Scientist: A tyrosine on one helix of our target, an anti-sigma factor antagonist from Tindallia, touches three residues of the starting nanobody. Both chains are numbered sequentially, without antibody numbering.

Target: MNYEIQNGVLTFKFQYNPTASNINEFLKYMYQIIDTKEIYDEVVMDFSEVQYVDSTGITFLIGIYRYLSKMKKSFRIINARKEIVDLFEIVNMTNLFQVNY

Starting nanobody: QVQLQESGGGLVQAGGSLRLSCAASGSIYFLILMGWYRQAPGKQRELVAHSTIGGKTKYADSVKGRFTISRDNAKNTVYLQMNSLKPEDTAVYYCNADDWGRFGALEDYWGQGTQVTVSS

Colleague: That is target Y31, met by binder CDR1 and CDR2, while CDR3 reaches toward target L27, I64 and Y67. All structures and binding effects here are computed and would need experimental confirmation.

Scientist: Each round mutates the current lead, initially this nanobody. How does I32->Y rank?

Colleague: Far below it in predicted binding. In CDR1, I32 rests against target Y31 and Y67. The variant yields no reliable pose, perhaps because another ring cannot fit there.

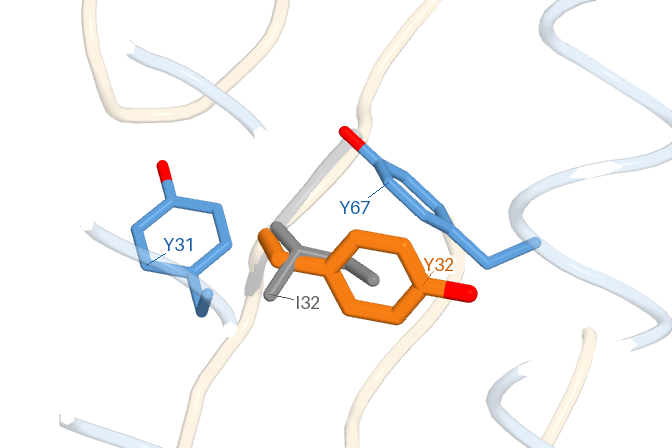
I32->Y beside target Y31 and Y67, with the old side chain gray, the new orange and target residues blue. The close-ups each come from a single predicted structure, whose polar contacts are dashed; some don't hold up in repeat predictions, and the text doesn't count them.

Scientist: Does F30->M with L106->Q outperform the current lead?

Colleague: No, it is predicted to do far worse. CDR1's F30 touches target Y31, and CDR3's L106 lies against target G63, R66 and Y67. Polar glutamine may suit that patch poorly, but without a trustworthy pose neither mutation can be singled out.

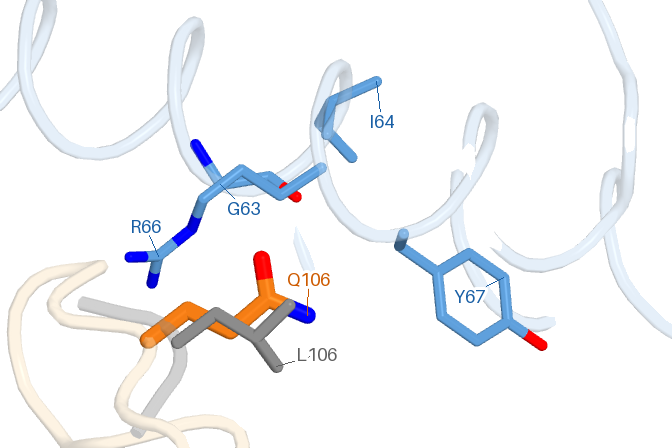
L106->Q beside target G63, I64, R66 and Y67.

Scientist: How would binding shift with I32->L and D98->F?

Colleague: It would likely weaken sharply, again with no dependable pose. Leucine changes the branching beside the target tyrosines, and phenylalanine cannot keep the salt bridge from CDR3's D98 to target K70. Either could matter.

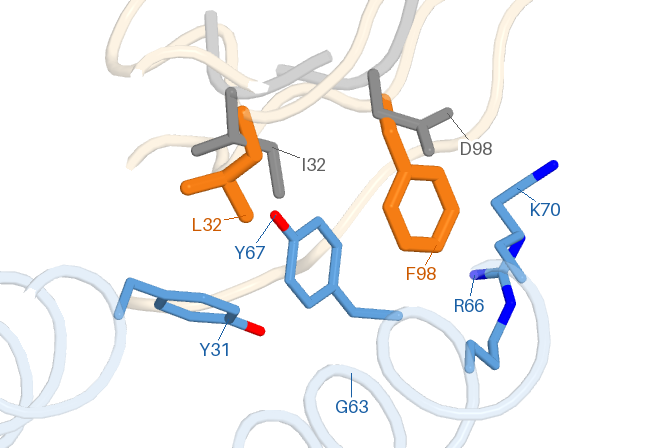
I32->L and D98->F near target Y31, Y67 and K70.

Scientist: Where does K56->R rank?

Colleague: Level with the current lead in the predictions, so it is not kept. CDR2's K56 sits near a like charge, target K73. Arginine bonds to target D35's backbone and pairs with target E38, but exposed salt bridges often gain little against water.

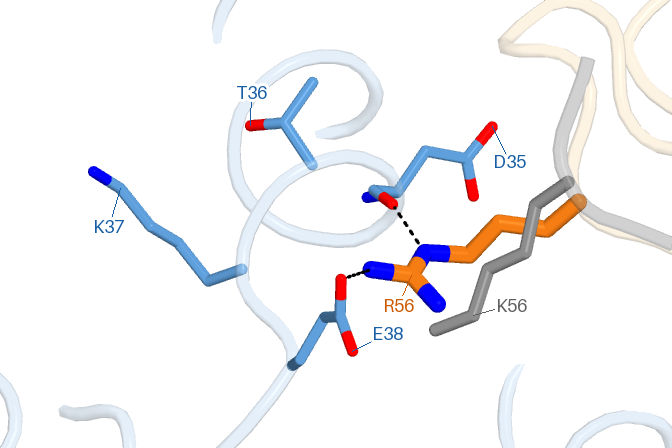
K56->R beside target D35 and E38.

Scientist: Does F30->Y with R102->S do better?

Colleague: Yes, predicted binding improves, making this the current lead. Y30 adds target K28 to its contact with Y31, while CDR3's S102 retains the backbone hydrogen bond to target N24, which needs no long side chain. Either mutation could be responsible.

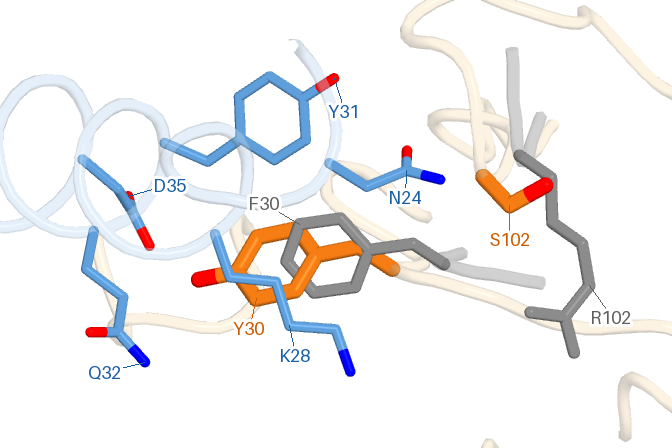
F30->Y and R102->S near target N24, K28 and Y31.

Scientist: What would Y30->L with I32->V do?

Colleague: Probably strengthen binding, and both carry forward. L30 keeps target Y31 but loses K28. V32 trades contact with target D35 for packing and a backbone hydrogen bond with Y31, and binder I53 gains both too. Smaller side chains may let the loops settle closer.

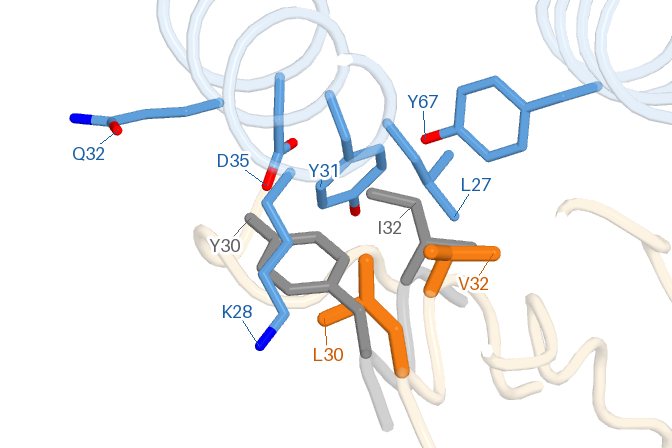
Y30->L and I32->V near target K28, Y31, D35 and Y67.

Scientist: How do you rank L33->Y with D98->G?

Colleague: Far below the current lead, as modelled. In CDR1, Y33 adds target Y67 to leucine's K70 contact, but G98 loses the salt bridge to K70, and binder W100 leaves target Y31. Added bulk or a looser CDR3 could explain it.

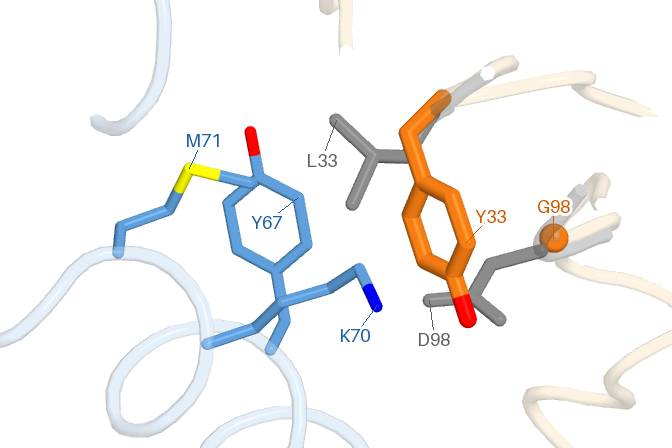
L33->Y and D98->G near target Y67, K70 and M71.

Scientist: Does I53->H with F103->H beat the current lead?

Colleague: No, predicted performance is on par, so neither stays. In CDR2, H53 reproduces isoleucine's packing and backbone bond with target Y31. CDR3's position 103 only grazes the target either way, which may explain its tolerance.

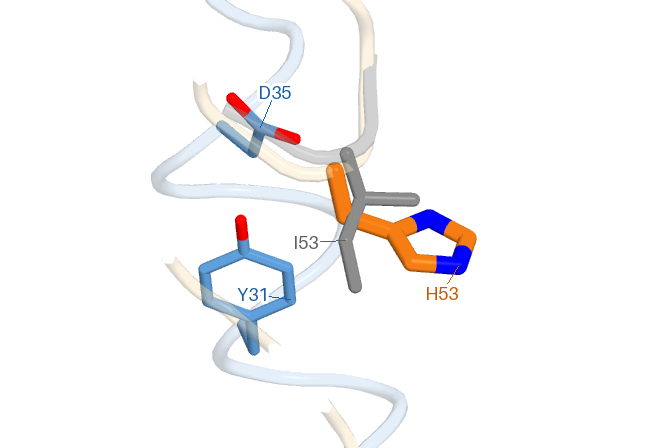
I53->H beside target Y31 and D35.

Scientist: Would W100->F shift binding?

Colleague: Probably not, and tryptophan stays. The smaller CDR3 ring loses target Y31 but still covers L27, G63, I64 and Y67, apparently enough of this hydrophobic patch.

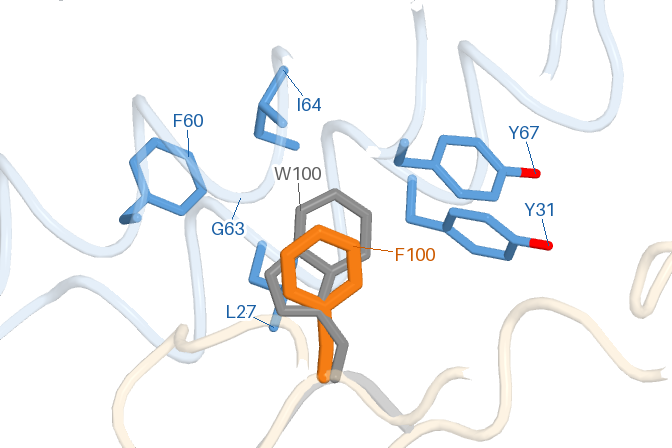
W100->F among target L27, Y31, G63, I64 and Y67.

Scientist: Where would you place G54->S with K58->E?

Colleague: Above the current lead in predicted binding, so it takes over. Both sit in CDR2. S54 keeps glycine's backbone bond to target D35 and adds hydrogen bonds to that residue's side chain and backbone. E58 turns likely repulsion from target K72 into a salt bridge. Both look helpful, though neither is tested alone.

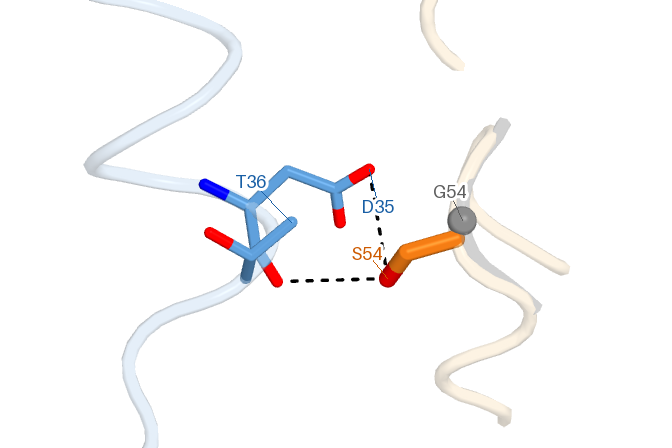
G54->S beside target D35 and T36.

Scientist: Is Y29->D with G104->I an improvement?

Colleague: No, it is expected to underperform. CDR1's position 29 loses its contact with target K28. In CDR3, I104 reaches target F60, which glycine only brushes, but binder W100 and L106 lose packing on target G63 and R66, respectively. Isoleucine may displace its neighbours.

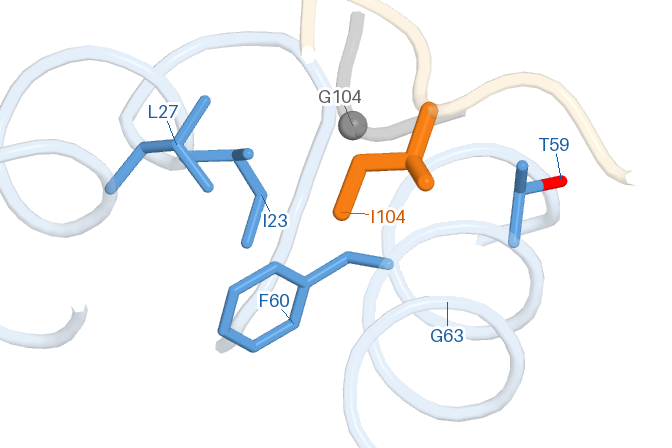
G104->I near target L27, T59, F60 and G63.

Scientist: How would binding respond to G104->S with L106->W?

Colleague: It would likely weaken greatly. S104 finds no lasting contact. W106 keeps the backbone bond to target R66 but trades packing on R66 and Y67 for T59, suggesting the large ring fits leucine's place poorly.

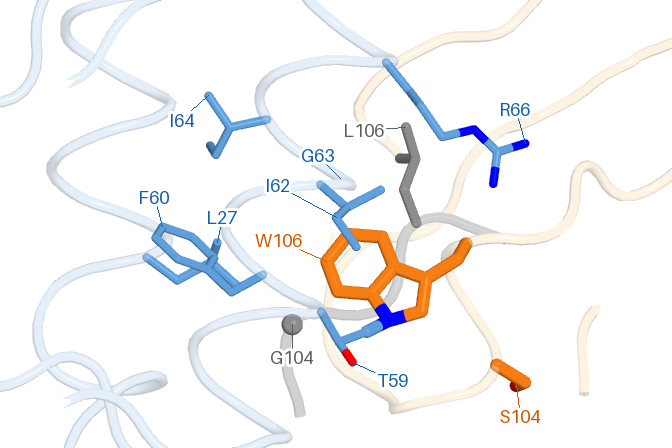
G104->S and L106->W near target T59, G63 and R66.

Scientist: How does H50->F rank?

Colleague: Level in the predictions, so histidine stays. Either ring at this CDR2 position leans on target M71, and extra hydrophobicity seems to add little.

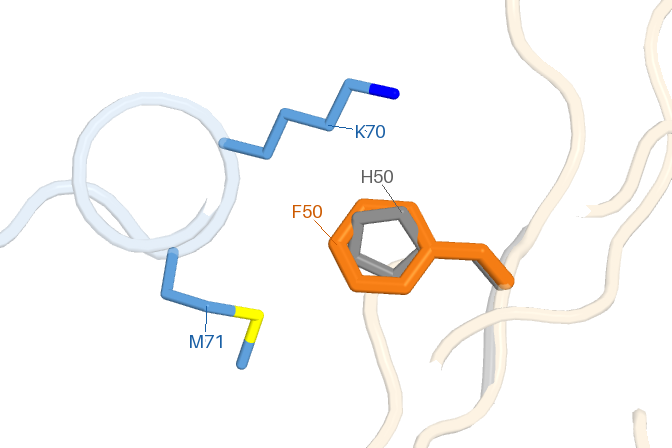
H50->F beside target K70 and M71.

Scientist: Does W100->F with L106->M outperform the current lead?

Colleague: No, predicted binding is weaker. F100 again loses target Y31, while M106 loses target G63 and the backbone bond to R66. Since W100->F alone is neutral on an earlier lead, methionine is the likelier cause.

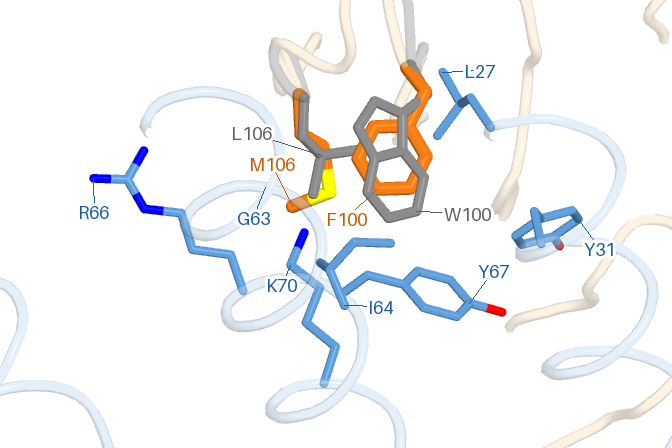
W100->F and L106->M near target Y31, G63, R66 and Y67.

Scientist: Would L30->I with D98->M change binding?

Colleague: Probably not, and neither is kept. I30 adds target L27 to its K28 and Y31 contacts. M98 still lies against target K70 without the salt bridge, while binder Y37 hydrogen-bonds to K70 and binder D108 pairs with target R66, possibly compensating.

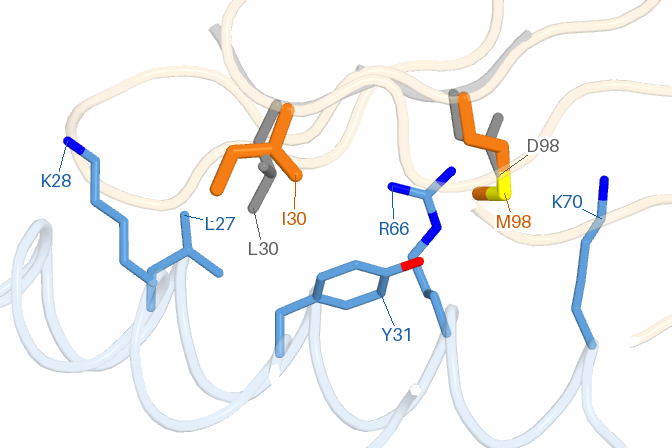
L30->I and D98->M near target L27, Y31 and K70.

Scientist: Where does K56->H with F103->Q stand?

Colleague: Level with the current lead, as computed, so that lead remains. H56 keeps lysine's bond to target D35's backbone but loses the one to K37's. Q103, like phenylalanine, only skims the target. Neither original side chain appears essential.

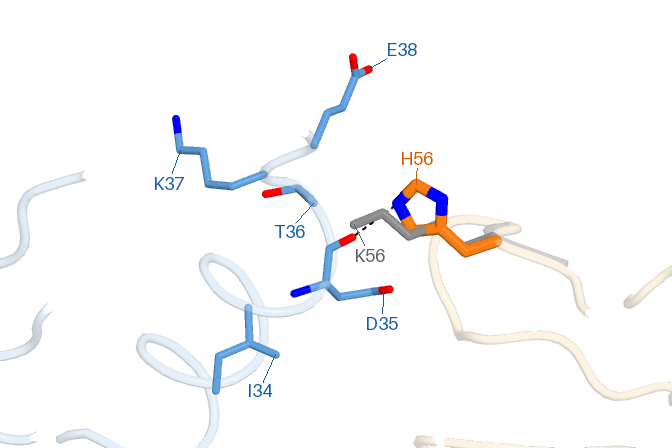
K56->H beside target D35 and K37.

Scientist: Does Y29->N do better?

Colleague: Yes, it is predicted to bind better and becomes the current lead. Tyrosine's packing on target K28 gives way to a hydrogen bond with target N24, which binder S102 now also rests against. A short, neutral amide seems to suit this polar edge.

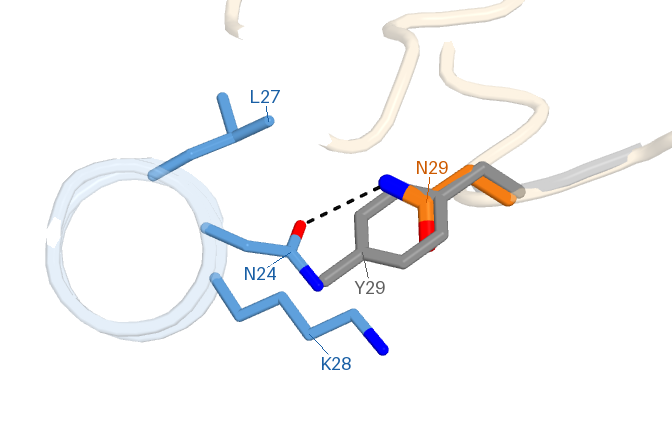
Y29->N near target N24 and K28.

Scientist: What would W100->F with S102->L do?

Colleague: Likely weaken binding a great deal. F100 leaves the hydrophobic patch, L102 loses target N24, and CDR1 loses hydrogen bonds to target N24 and Y31. Leucine may disturb the loop, though phenylalanine could also be less tolerated here.

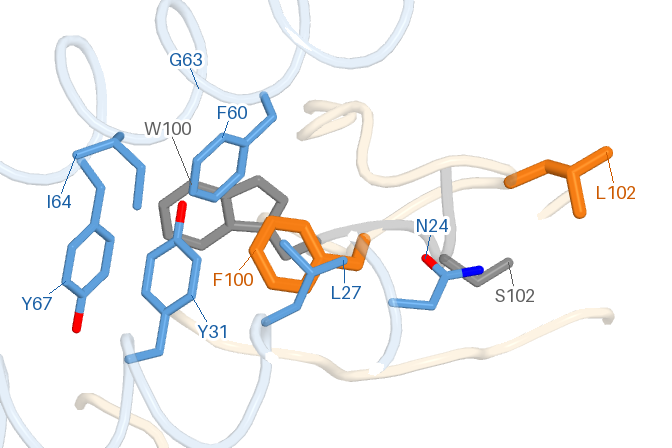
W100->F and S102->L near target N24, L27, I64 and Y67.

Scientist: How does S102->I with G104->Y rank?

Colleague: Below the current lead in predicted binding. Y104 gains packing on target I23, N24 and T56, but I102 loses serine's contact with N24. Extra bulk at either position may reshape CDR3 unfavorably.

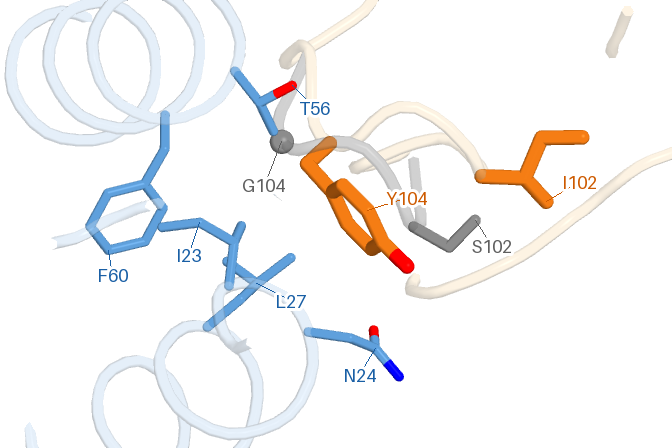
S102->I and G104->Y near target I23, N24 and T56.

Scientist: Which design is best overall?

Colleague: The one carrying Y29->N, F30->L, I32->V, G54->S, K58->E and R102->S. It is predicted to bind far better than the start, with a confidently modelled interface.

Final nanobody: QVQLQESGGGLVQAGGSLRLSCAASGSINLLVLMGWYRQAPGKQRELVAHSTISGKTEYADSVKGRFTISRDNAKNTVYLQMNSLKPEDTAVYYCNADDWGSFGALEDYWGQGTQVTVSS

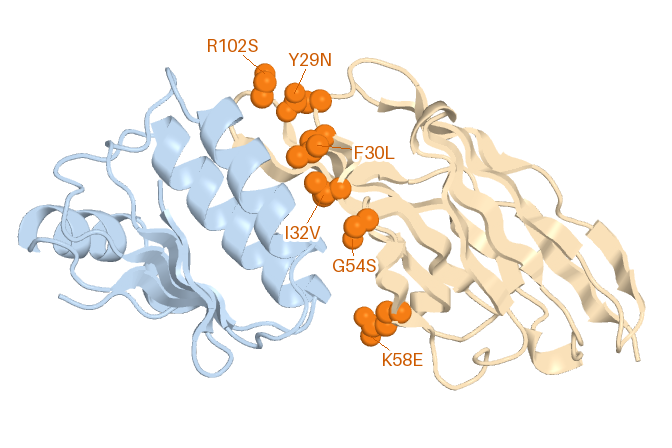
The final complex, with the target pale blue, the binder pale orange and mutated side chains as orange spheres.

Scientist: So what does this target want from a binder?

Colleague: The predictions favor compact hydrophobic residues at binder positions 30 and 32 against target Y31, an aromatic ring at 100 over target L27, I64 and Y67, and leucine at 106 along target R66 and Y67. Around that core, they favor asparagine at 29 and serine at 102 by target N24, serine at 54 for target D35, and glutamate at 58 for target K72. Binder position 98 can meet target K70 with aspartate or methionine, and 50, 53, 56 and 103 tolerate the alternatives tried.

They disfavor tyrosine at binder position 32. With less certainty, because these mutations come in pairs, they also argue against tyrosine at 33, glycine or phenylalanine at 98, bulky hydrophobic residues at 102, and replacing G104 or L106.